Recognition of an Aha1-like domain by a nanobody

A site that mixes aromatic rings, exposed backbone and charged side chains poses a double problem: a binder must cover the nonpolar surface while replacing the hydrogen bonds that polar groups would otherwise make with water. Here such a site lay on the Activator of Hsp90 ATPase homologue 1/2-like C-terminal domain-containing protein from Chloroflexota, and the binder was a nanobody of 115 residues.

Target sequence: MSSVAVERSIWIAAPRERVWRAITEADQIMRWWGGDHWEISALEVGGQIKFGDPNDLMIARIAALEPPRRFVIEWPPQEQYHSIAMFTSYVLEEENGGTRLTVTETGFESLPDDIRQQRVEQTARGYAQVLESLKAYLERA

Starting nanobody: QVQLQESGGGLVQAGGSLRLSCAVSGILVSLEDMYWYRQAPGKQRELVAIILDNGSLIYADSAKGRFTISRDNTKNTVYLQMDNLKPEDTAVYYCNAFWLYLQYWGQGTQVTVSS

The two are predicted to dock like this:
């Protein structure tokens, strides 16, 4: 049985440690992902990632952390995902003088059948866009 | 950068109509879910209507039969047609998009319904 997941991979012409900082430092996340506010007070399993409206922040949690290779985020329940938890996994591997970044989004199997494919497609389009933004951010002179 | 800008609010007498517009950039309204919310003074923000990327429409009970959400993909714009307005519809109306865990909001447009 295959689980329902979105998986996207991109090669970045940057050292793995530099890619690691881009995905784990709040000031950098704002530059490639977007958003008005990000805070990461402690980079540790169980640590909080605060984001969104500065007057009503949402809170994600760090579900796994293996520097500089693996970073997993558990997103807070949001109405658009029928209030189920979704997970984003980043895995970084050194490849050909740069970094292969693989993102995997999971949790879709808990969604109602009639919206699951729609959310999978929307998420896949979104990650295709933000991974290209990350690559561009990291590769500029 | 995703940006939303509402317009079309104003003062209207009960029983009247208004059409709100939300101009969108940075995403395509044809490919994403788009939302209208409202917030009356002293109340929490509440959902009014949704147009899903597949065109399906969802309305809050307070809006059913009176409000219609629609979109114009050529102009990348979402609309809320509000008919048979009541004083309790007085609120700031917000356009909203949800994209990769981020919420994007416009500045809002005031709708005031007088008796």
């Amino acid at each position: 049985m295959s689980s329902v997941a979105v998986e996207r991979s991109i090669w970045i012409a940057a050292p793995r440690e530099r890619v690691w900082r881009a995905i784990t430092e709040a000031d950098q996340i704002m530059r490639w992902w977007g958003g008005d506010h990000w805070e990461i007070s402690a980079l540790e399993v169980g640590g909080q990632i605060k984001f969104g409206d500065p007057n009503d922040l949402m809170i994600a949690r760090i579900a796994a952390l293996e520097p500089p290779r693996r970073f997993v985020i558990e997103w807070p329940p949001q109405e658009q995902y029928h209030s189920i938890a979704m997970f984003t996994s980043y895995v970084l591997e050194e490849e050909n003088g740069g970094t292969r970044l693989t993102v995997t989004e999971t949790g879709f199997e808990s969604l109602p059948d009639d919206i699951r494919q729609q959310r999978v497609e929307q998420t896949a389009r979104g990650y295709a866009q933000v991974l290209e933004s990350l690559k561009a951010y990291l590769e500029r002179a | 950068q995703v940006q939303l800008q509402e317009s079309g609010g104003g003062l209207v007498q009960a029983g009247g109509s208004l059409r709100l517009s939300c101009a969108v950039s940075g995403i395509l309204v044809s490919l994403e879910d788009m939302y209208w919310y409202r917030q009356a003074p002293g109340k929490q923000r509440e959902l009014v209507a949704i147009i899903l990327d597949n065109g399906s429409l969802i309305y809050a009970d307070s809006a059913k039969g009176r409000f219609t959400i629609s979109r114009d993909n050529t102009k990348n714009t979402v609309y809320l047609q509000m008919d048979n307005l009541k004083p309790e519809d007085t609120a700031v109306y917000y356009c909203n998009a949800f994209w990769l865990y981020l919420q994007y909001w416009g500045q809002g447009t005031q709708v005031t319904v007088s008796s």

All structures and outcomes came from computational prediction, and none was checked by experiment. Residues are numbered sequentially along each chain, not by an antibody scheme. Each step made substitutions in the best nanobody so far, called the reference, and was compared with it.

1. The first step combined p.Asn54Asp + p.Trp99Thr + p.Tyr104Thr. In the binder's CDR3 loop, Trp99 lay against target Gly126, Gln129 and Val130, and Tyr104 grazed target Gly35; Asn54 in CDR2 had no steady partner. Predicted affinity was lower. None of the new residues held a contact. Removing the broad indole from the target helix was a plausible cause, although the three effects could not be separated.

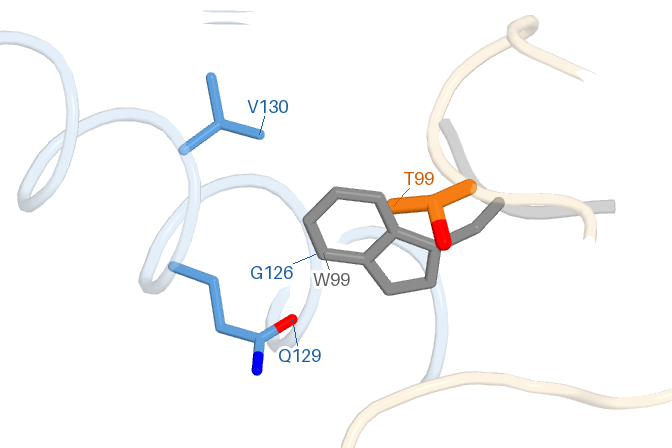
The p.Trp99Thr site with target Gly126, Gln129 and Val130; close-ups show the old side chain in gray, the new in orange and target residues in blue. These views use one predicted model apiece and draw its polar contacts as dashes; some don't hold up in repeat predictions, and the text doesn't count them.

2. Next came p.Leu31Phe + p.Trp99Phe + p.Leu100Val. Binder Leu31, in CDR1, met target Arg125 through packing and a backbone hydrogen bond, Trp99 covered the helix, and Leu100 sat among target Trp33, Gly126, Tyr127 and Val130. Predicted affinity hardly moved, and the reference stayed. Phe31 and Val100 preserved their predecessors' contacts, while Phe99 lost only target Val130, suggesting some latitude among hydrophobic side chains.

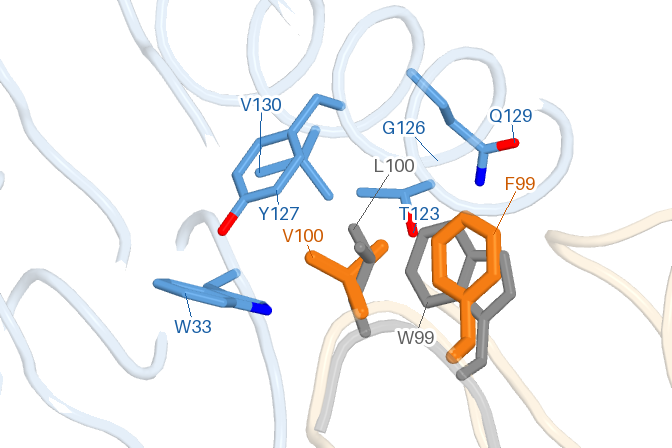
Substitutions p.Leu100Val + p.Trp99Phe with target Trp33, Gly126, Tyr127, Gln129 and Val130.

3. The substitution p.Leu100Glu altered that same CDR3 leucine, whose backbone also hydrogen-bonded to target Trp33. It was expected to reduce affinity greatly. The nanobody could no longer be placed with confidence, so its contacts were unknown. A carboxylate would probably pay heavily for shedding water in such nonpolar surroundings.

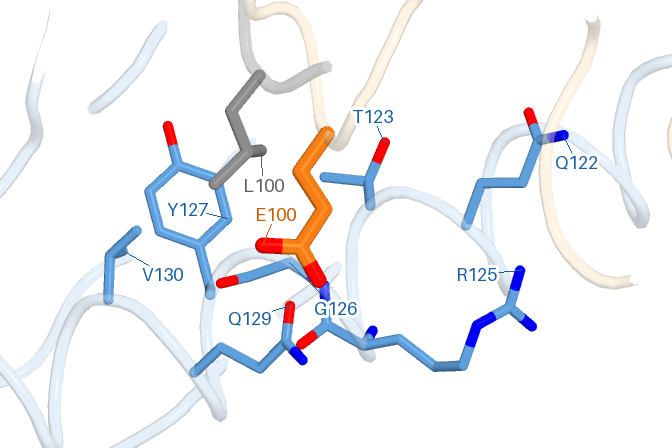
The p.Leu100Glu variant laid onto the reference pose, near target Thr123, Gly126, Tyr127 and Val130.

4. With p.Leu31Pro, proline replaced the CDR1 leucine that packed and hydrogen-bonded against target Arg125. The change was expected neither to help nor to hurt, and was not retained. Pro31 had no persistent partner, which implied that the original contact contributed little.

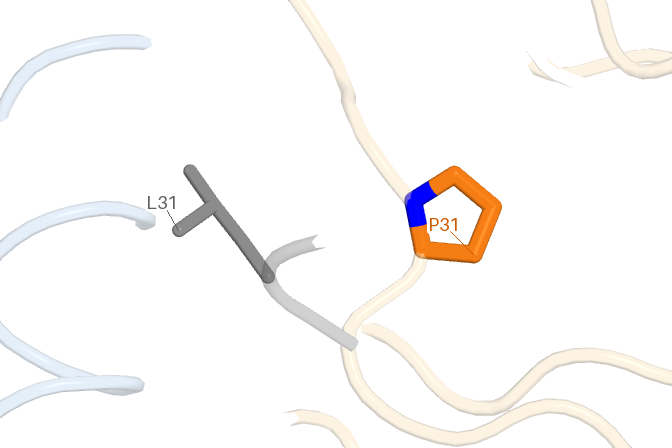
The p.Leu31Pro site, with the old binder laid onto the new pose and no target residue near enough to draw.

5. Binder Gln103, in CDR3, only brushed target Gln78 and Gln80 before p.Gln103Ser shortened it. Predicted affinity was about the same, leaving the reference in place. Serine made no steady contact, as seemed affordable at so peripheral a position.

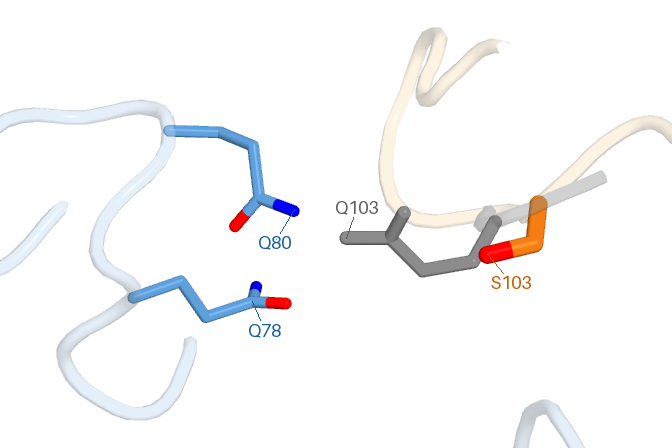
Substitution p.Gln103Ser beside target Gln78 and Gln80.

6. This step joined p.Leu31Phe + p.Leu100Tyr + p.Tyr101Ala. Besides the leucines facing target Arg125 and the Trp33 patch, it changed CDR3 Tyr101, which nestled against target Trp75, Tyr81 and Met86 and hydrogen-bonded to Glu105. Predicted affinity was far lower, and no reliable binding arrangement emerged. Crowding at binder position 100, a cavity at 101, or both could have been responsible.

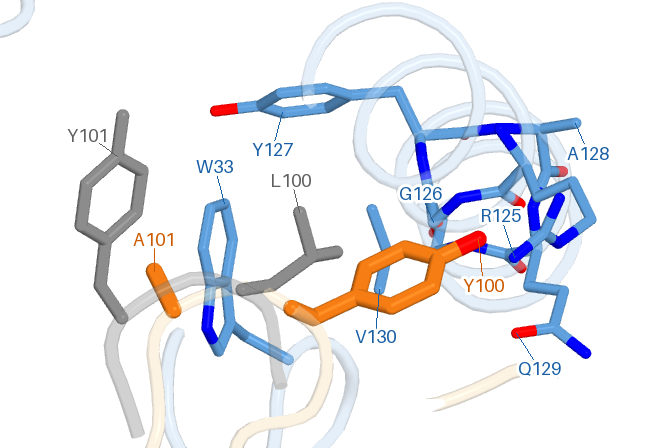
Substitutions p.Tyr101Ala + p.Leu100Tyr laid onto the reference pose, with target Trp33, Gly126, Tyr127 and Val130.

7. In p.Tyr101His, the tyrosine in the pocket of target Trp75, Tyr81, Met86 and Glu105 was changed alone. This was expected to enhance affinity, and the variant became the reference. His101 kept the packing, the bond to Glu105 and a backbone bond to target Gln78, and added a hydrogen bond to Trp75. Its compact ring, with two nitrogens, probably matched the partly polar pocket better. Nearby, binder Leu100 gained target Thr123 but lost its backbone bond to Trp33, and binder Leu102 left target Gly34.

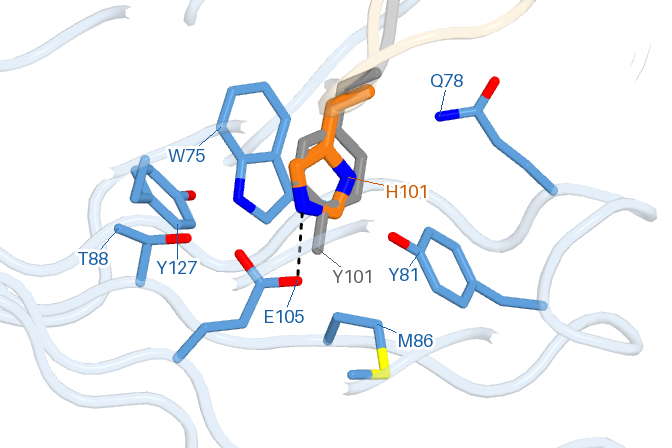
Substitution p.Tyr101His among target Trp75, Gln78, Tyr81, Met86 and Glu105.

8. The substitution p.Phe98Tyr added a hydroxyl to the CDR3 ring resting on target Gln78, Gln80 and Tyr81. It was expected to hurt. Tyr98 retained only Gln80, and binder Glu32 lost its salt bridge to target Arg125. The hydroxyl may have prevented the ring from seating as before.

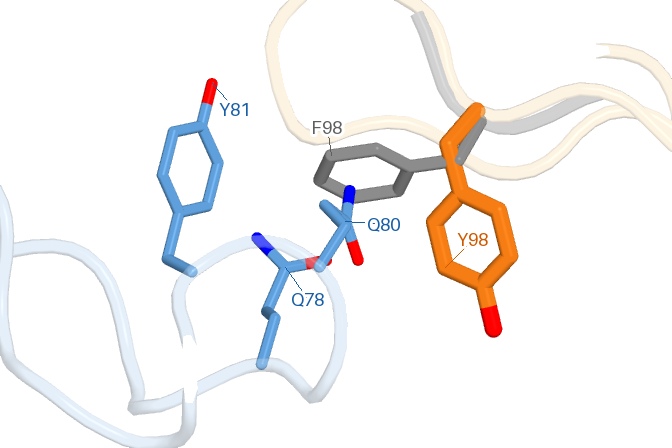
Substitution p.Phe98Tyr with target Gln78, Gln80 and Tyr81.

9. In CDR1, p.Asp33Arg reversed the charge of a residue salt-bridged to target Arg119. Predicted affinity was lower. Arg33 found no stable partner, the nanobody shifted, and binder Asp53 lost its hydrogen bonds to target Gln118 and Gln122. Repulsion between the two arginines was a likely explanation.

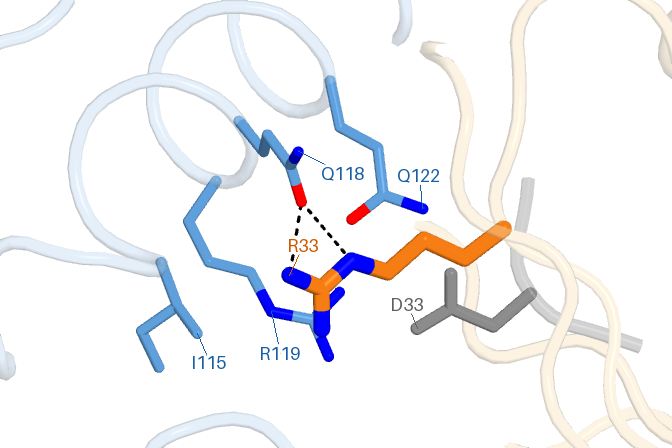
Substitution p.Asp33Arg near target Ile115, Gln118, Arg119 and Gln122.

10. Three positions changed in p.Asp53Ser + p.Leu102Tyr + p.Gln103Asn. Binder Asp53, in CDR2, bonded to target Gln118 and Gln122; Leu102 lay against target Trp33, Trp38 and Phe51; and Gln103 skimmed target Gln78 and Gln80. Predicted affinity was higher, and all three were carried forward. Ser53 kept both hydrogen bonds and Asn103 remained marginal. Tyr102 packed against target Gly35, Trp38, Phe51 and Gly52 and bonded to the backbone of Asp36, His37 and Gly52. A ring bearing a hydroxyl plausibly suited this blend of aromatic surface and exposed backbone, though its share was not isolated. Binder His101 also gained a bond to target Gln78, while binder Glu32 lost its salt bridge.

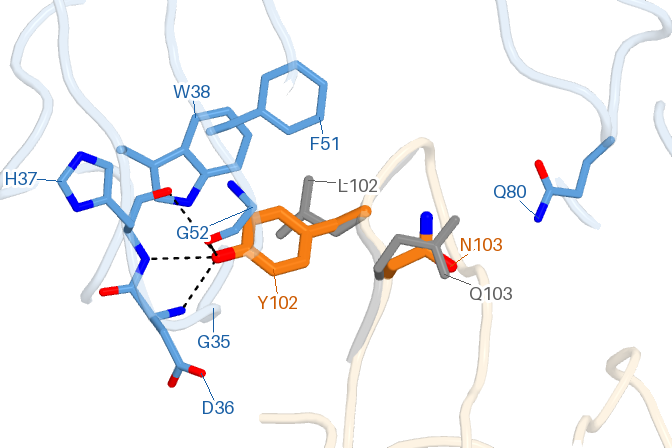
Substitutions p.Leu102Tyr + p.Gln103Asn with target Asp36, His37, Trp38, Phe51, Gly52 and Gln80.

11. The new reference received p.Leu31Trp + p.His101Leu + p.Tyr104Asn. Binder Leu31 had touched target Arg125, His101 had bonded to target Trp75, Gln78 and Glu105, and Tyr104 had grazed target Trp33 through Gly35. The combination was expected to reduce affinity sharply. Trp31 held on to Arg125, Asn104 lost contact, and Leu101 occupied the pocket without hydrogen bonds. Unpartnered polar groups in that pocket may have explained part of the joint loss.

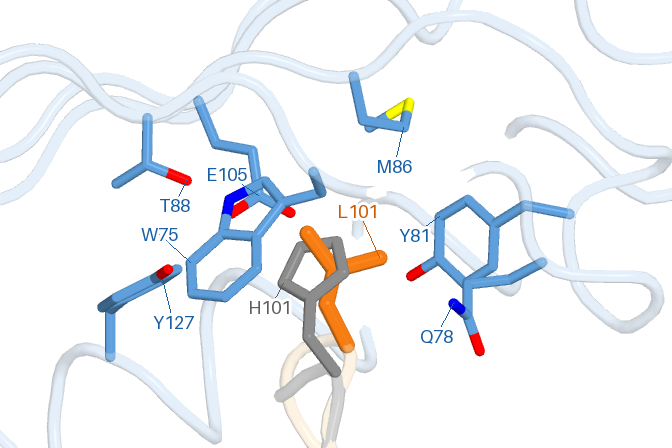
Substitution p.His101Leu among target Trp75, Gln78, Tyr81, Met86 and Glu105.

12. The single substitution p.Leu100Asp replaced the leucine now surrounded by target Trp33, Thr123, Gly126, Tyr127 and Val130. Predicted affinity was much lower. Asp100 touched only Trp33, and binder Asp33 lost hydrogen bonds to target Gln118 and Gln122. As with glutamate, the patch appeared to resist burying a charge.

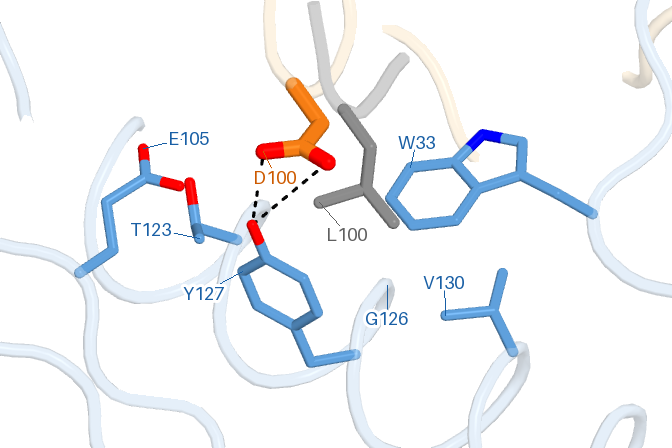
Substitution p.Leu100Asp with target Trp33, Thr123, Gly126, Tyr127 and Val130.

13. With p.Tyr102Arg, arginine took the place of the ring that spanned target Trp38, Phe51 and the adjoining loop backbone. The exchange was expected to hurt. Arg102 lay along target Trp33, Trp38 and Phe51 and bonded to the Gly34 backbone, but the bonds to Asp36, His37 and Gly52 disappeared. A flexible chain apparently could not reproduce the geometry of the phenol.

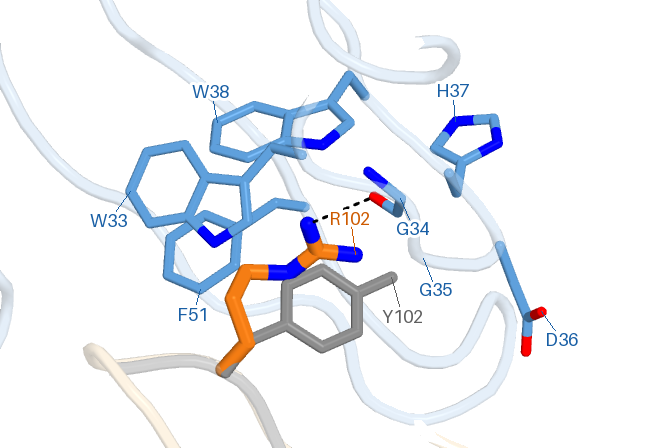
Substitution p.Tyr102Arg with target Trp33, Gly34, Asp36, His37, Trp38 and Phe51.

14. The set p.Asp33Ser + p.Leu100Glu + p.Asn103His altered, respectively, the partner of target Gln118, Arg119 and Gln122, the leucine on the nonpolar patch, and a residue just reaching target Gln80. It was expected to hurt severely. The modelled complex was too uncertain to assign contacts. Glu100 alone had done similar harm in step 3 and may have sufficed here.

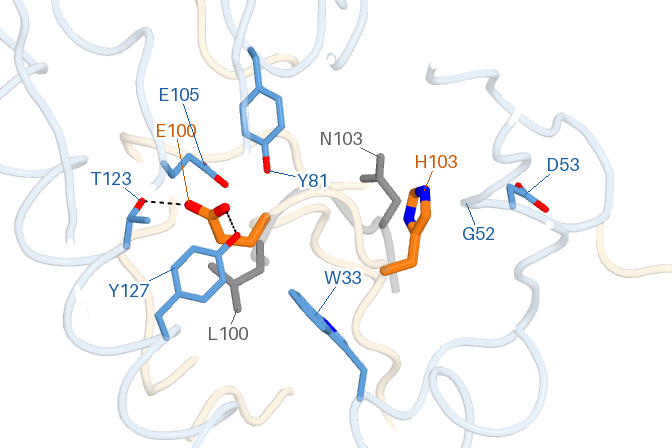
Substitutions p.Leu100Glu + p.Asn103His with target Trp33, Tyr81, Glu105, Thr123 and Tyr127.

15. The substitution p.Tyr35His changed a CDR1 residue in glancing contact with target Gln80. Predicted affinity was essentially unchanged, and the reference was kept. His35 touched Gln80 just as lightly, so neither ring seemed to contribute much.

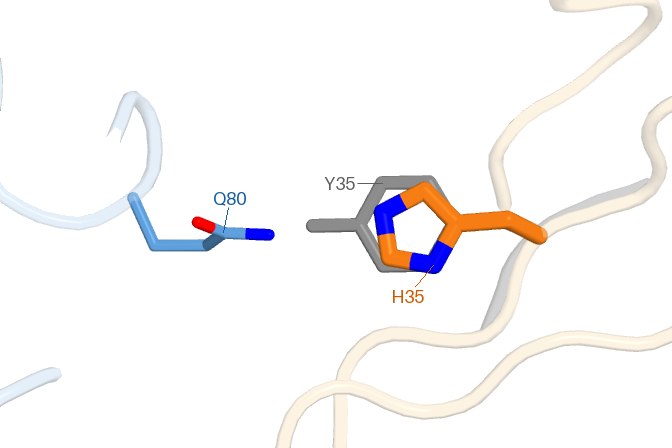
Substitution p.Tyr35His beside target Gln80.

16. In p.Asp33Tyr + p.Tyr102Leu + p.Tyr104Arg, the outgoing residues had respectively paired with target Arg119, engaged the backbone around target Trp38 and Phe51, and skimmed target Trp33 through Gly35. Predicted affinity was far lower. Tyr33 packed against Arg119 without a salt bridge, Leu102 kept only Phe51, and Arg104 bonded to the backbone of target Trp33. Fresh hydrogen bonds from binder Tyr35 and Phe98 apparently did not compensate, but no single substitution could be blamed.

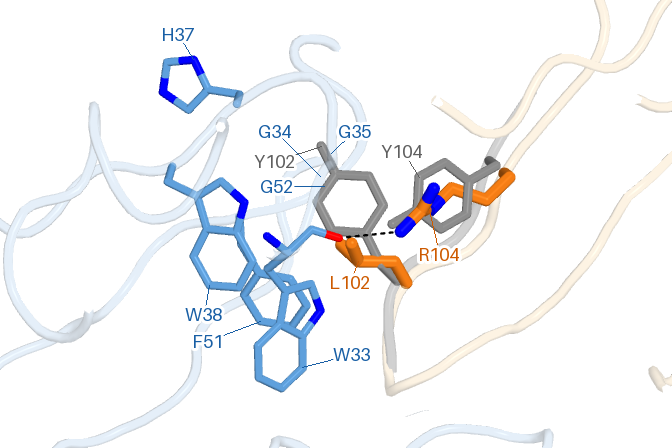
Substitutions p.Tyr102Leu + p.Tyr104Arg with target Trp33, Gly35, His37, Trp38 and Phe51.

17. The substitution p.Tyr104Ala removed the CDR3 ring that lightly touched target Trp33, Gly34 and Gly35. It was expected to reduce affinity. Ala104 made no steady contact, and binder Tyr102 lost its bond to target His37 and its packing against Trp38, although binder Glu32 regained its salt bridge. Tyr104 may therefore have worked indirectly, by supporting the shape of the loop.

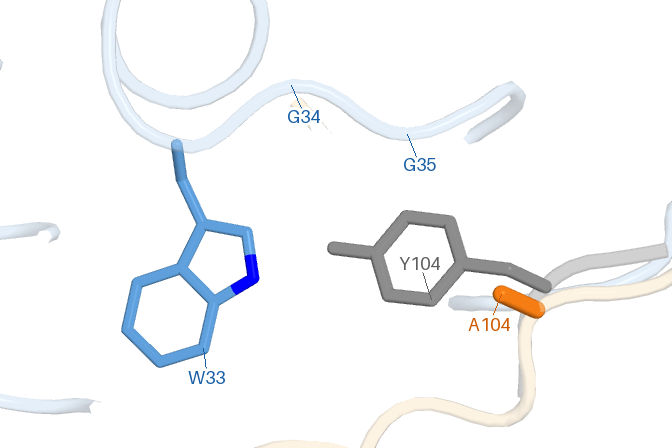
Substitution p.Tyr104Ala near target Trp33, Gly34 and Gly35.

The best design overall was the reference from step 10, carrying p.Asp53Ser + p.Tyr101His + p.Leu102Tyr + p.Gln103Asn. Its predicted affinity was far higher than that of the starting nanobody, and its interface was modelled with moderate confidence.

Final nanobody: QVQLQESGGGLVQAGGSLRLSCAVSGILVSLEDMYWYRQAPGKQRELVAIILSNGSLIYADSAKGRFTISRDNTKNTVYLQMDNLKPEDTAVYYCNAFWLHYNYWGQGTQVTVSS

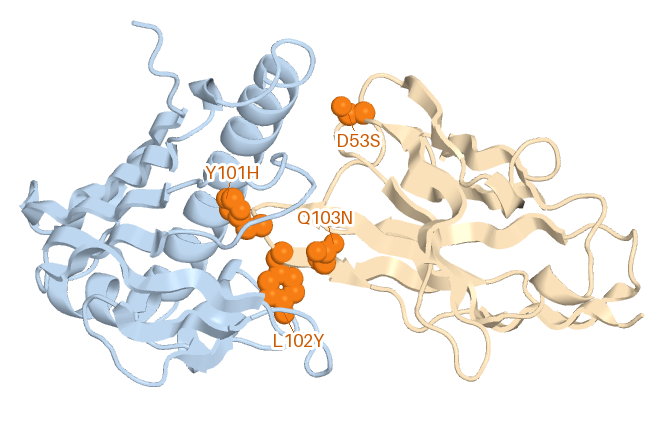
The whole final complex, with the target pale blue, the binder pale orange and side chains that differ from the start as orange spheres.

The predictions favored an interface carried by binder positions 98 to 102. Phenylalanine suited 98, and an aromatic ring at 99 covered the target helix. Position 100 called for an aliphatic side chain between target Trp33 and Tyr127. Histidine at 101 combined packing with hydrogen bonds to target Trp75, Gln78 and Glu105, and tyrosine at 102 linked the aromatic surface of target Trp38 and Phe51 to nearby backbone. In support, binder Asp33 paired with target Arg119, a small polar residue at 53 met target Gln118 and Gln122, and binder Tyr104 appeared to brace CDR3. Binder positions 31, 35 and 103 tolerated the single substitutions tried. The predictions weighed most clearly against an acid at 100, and also against arginine at 33 or 102, tyrosine at 98 and alanine at 104. On the weaker evidence of combined substitutions, they disfavored side chains at 101 that could not form hydrogen bonds.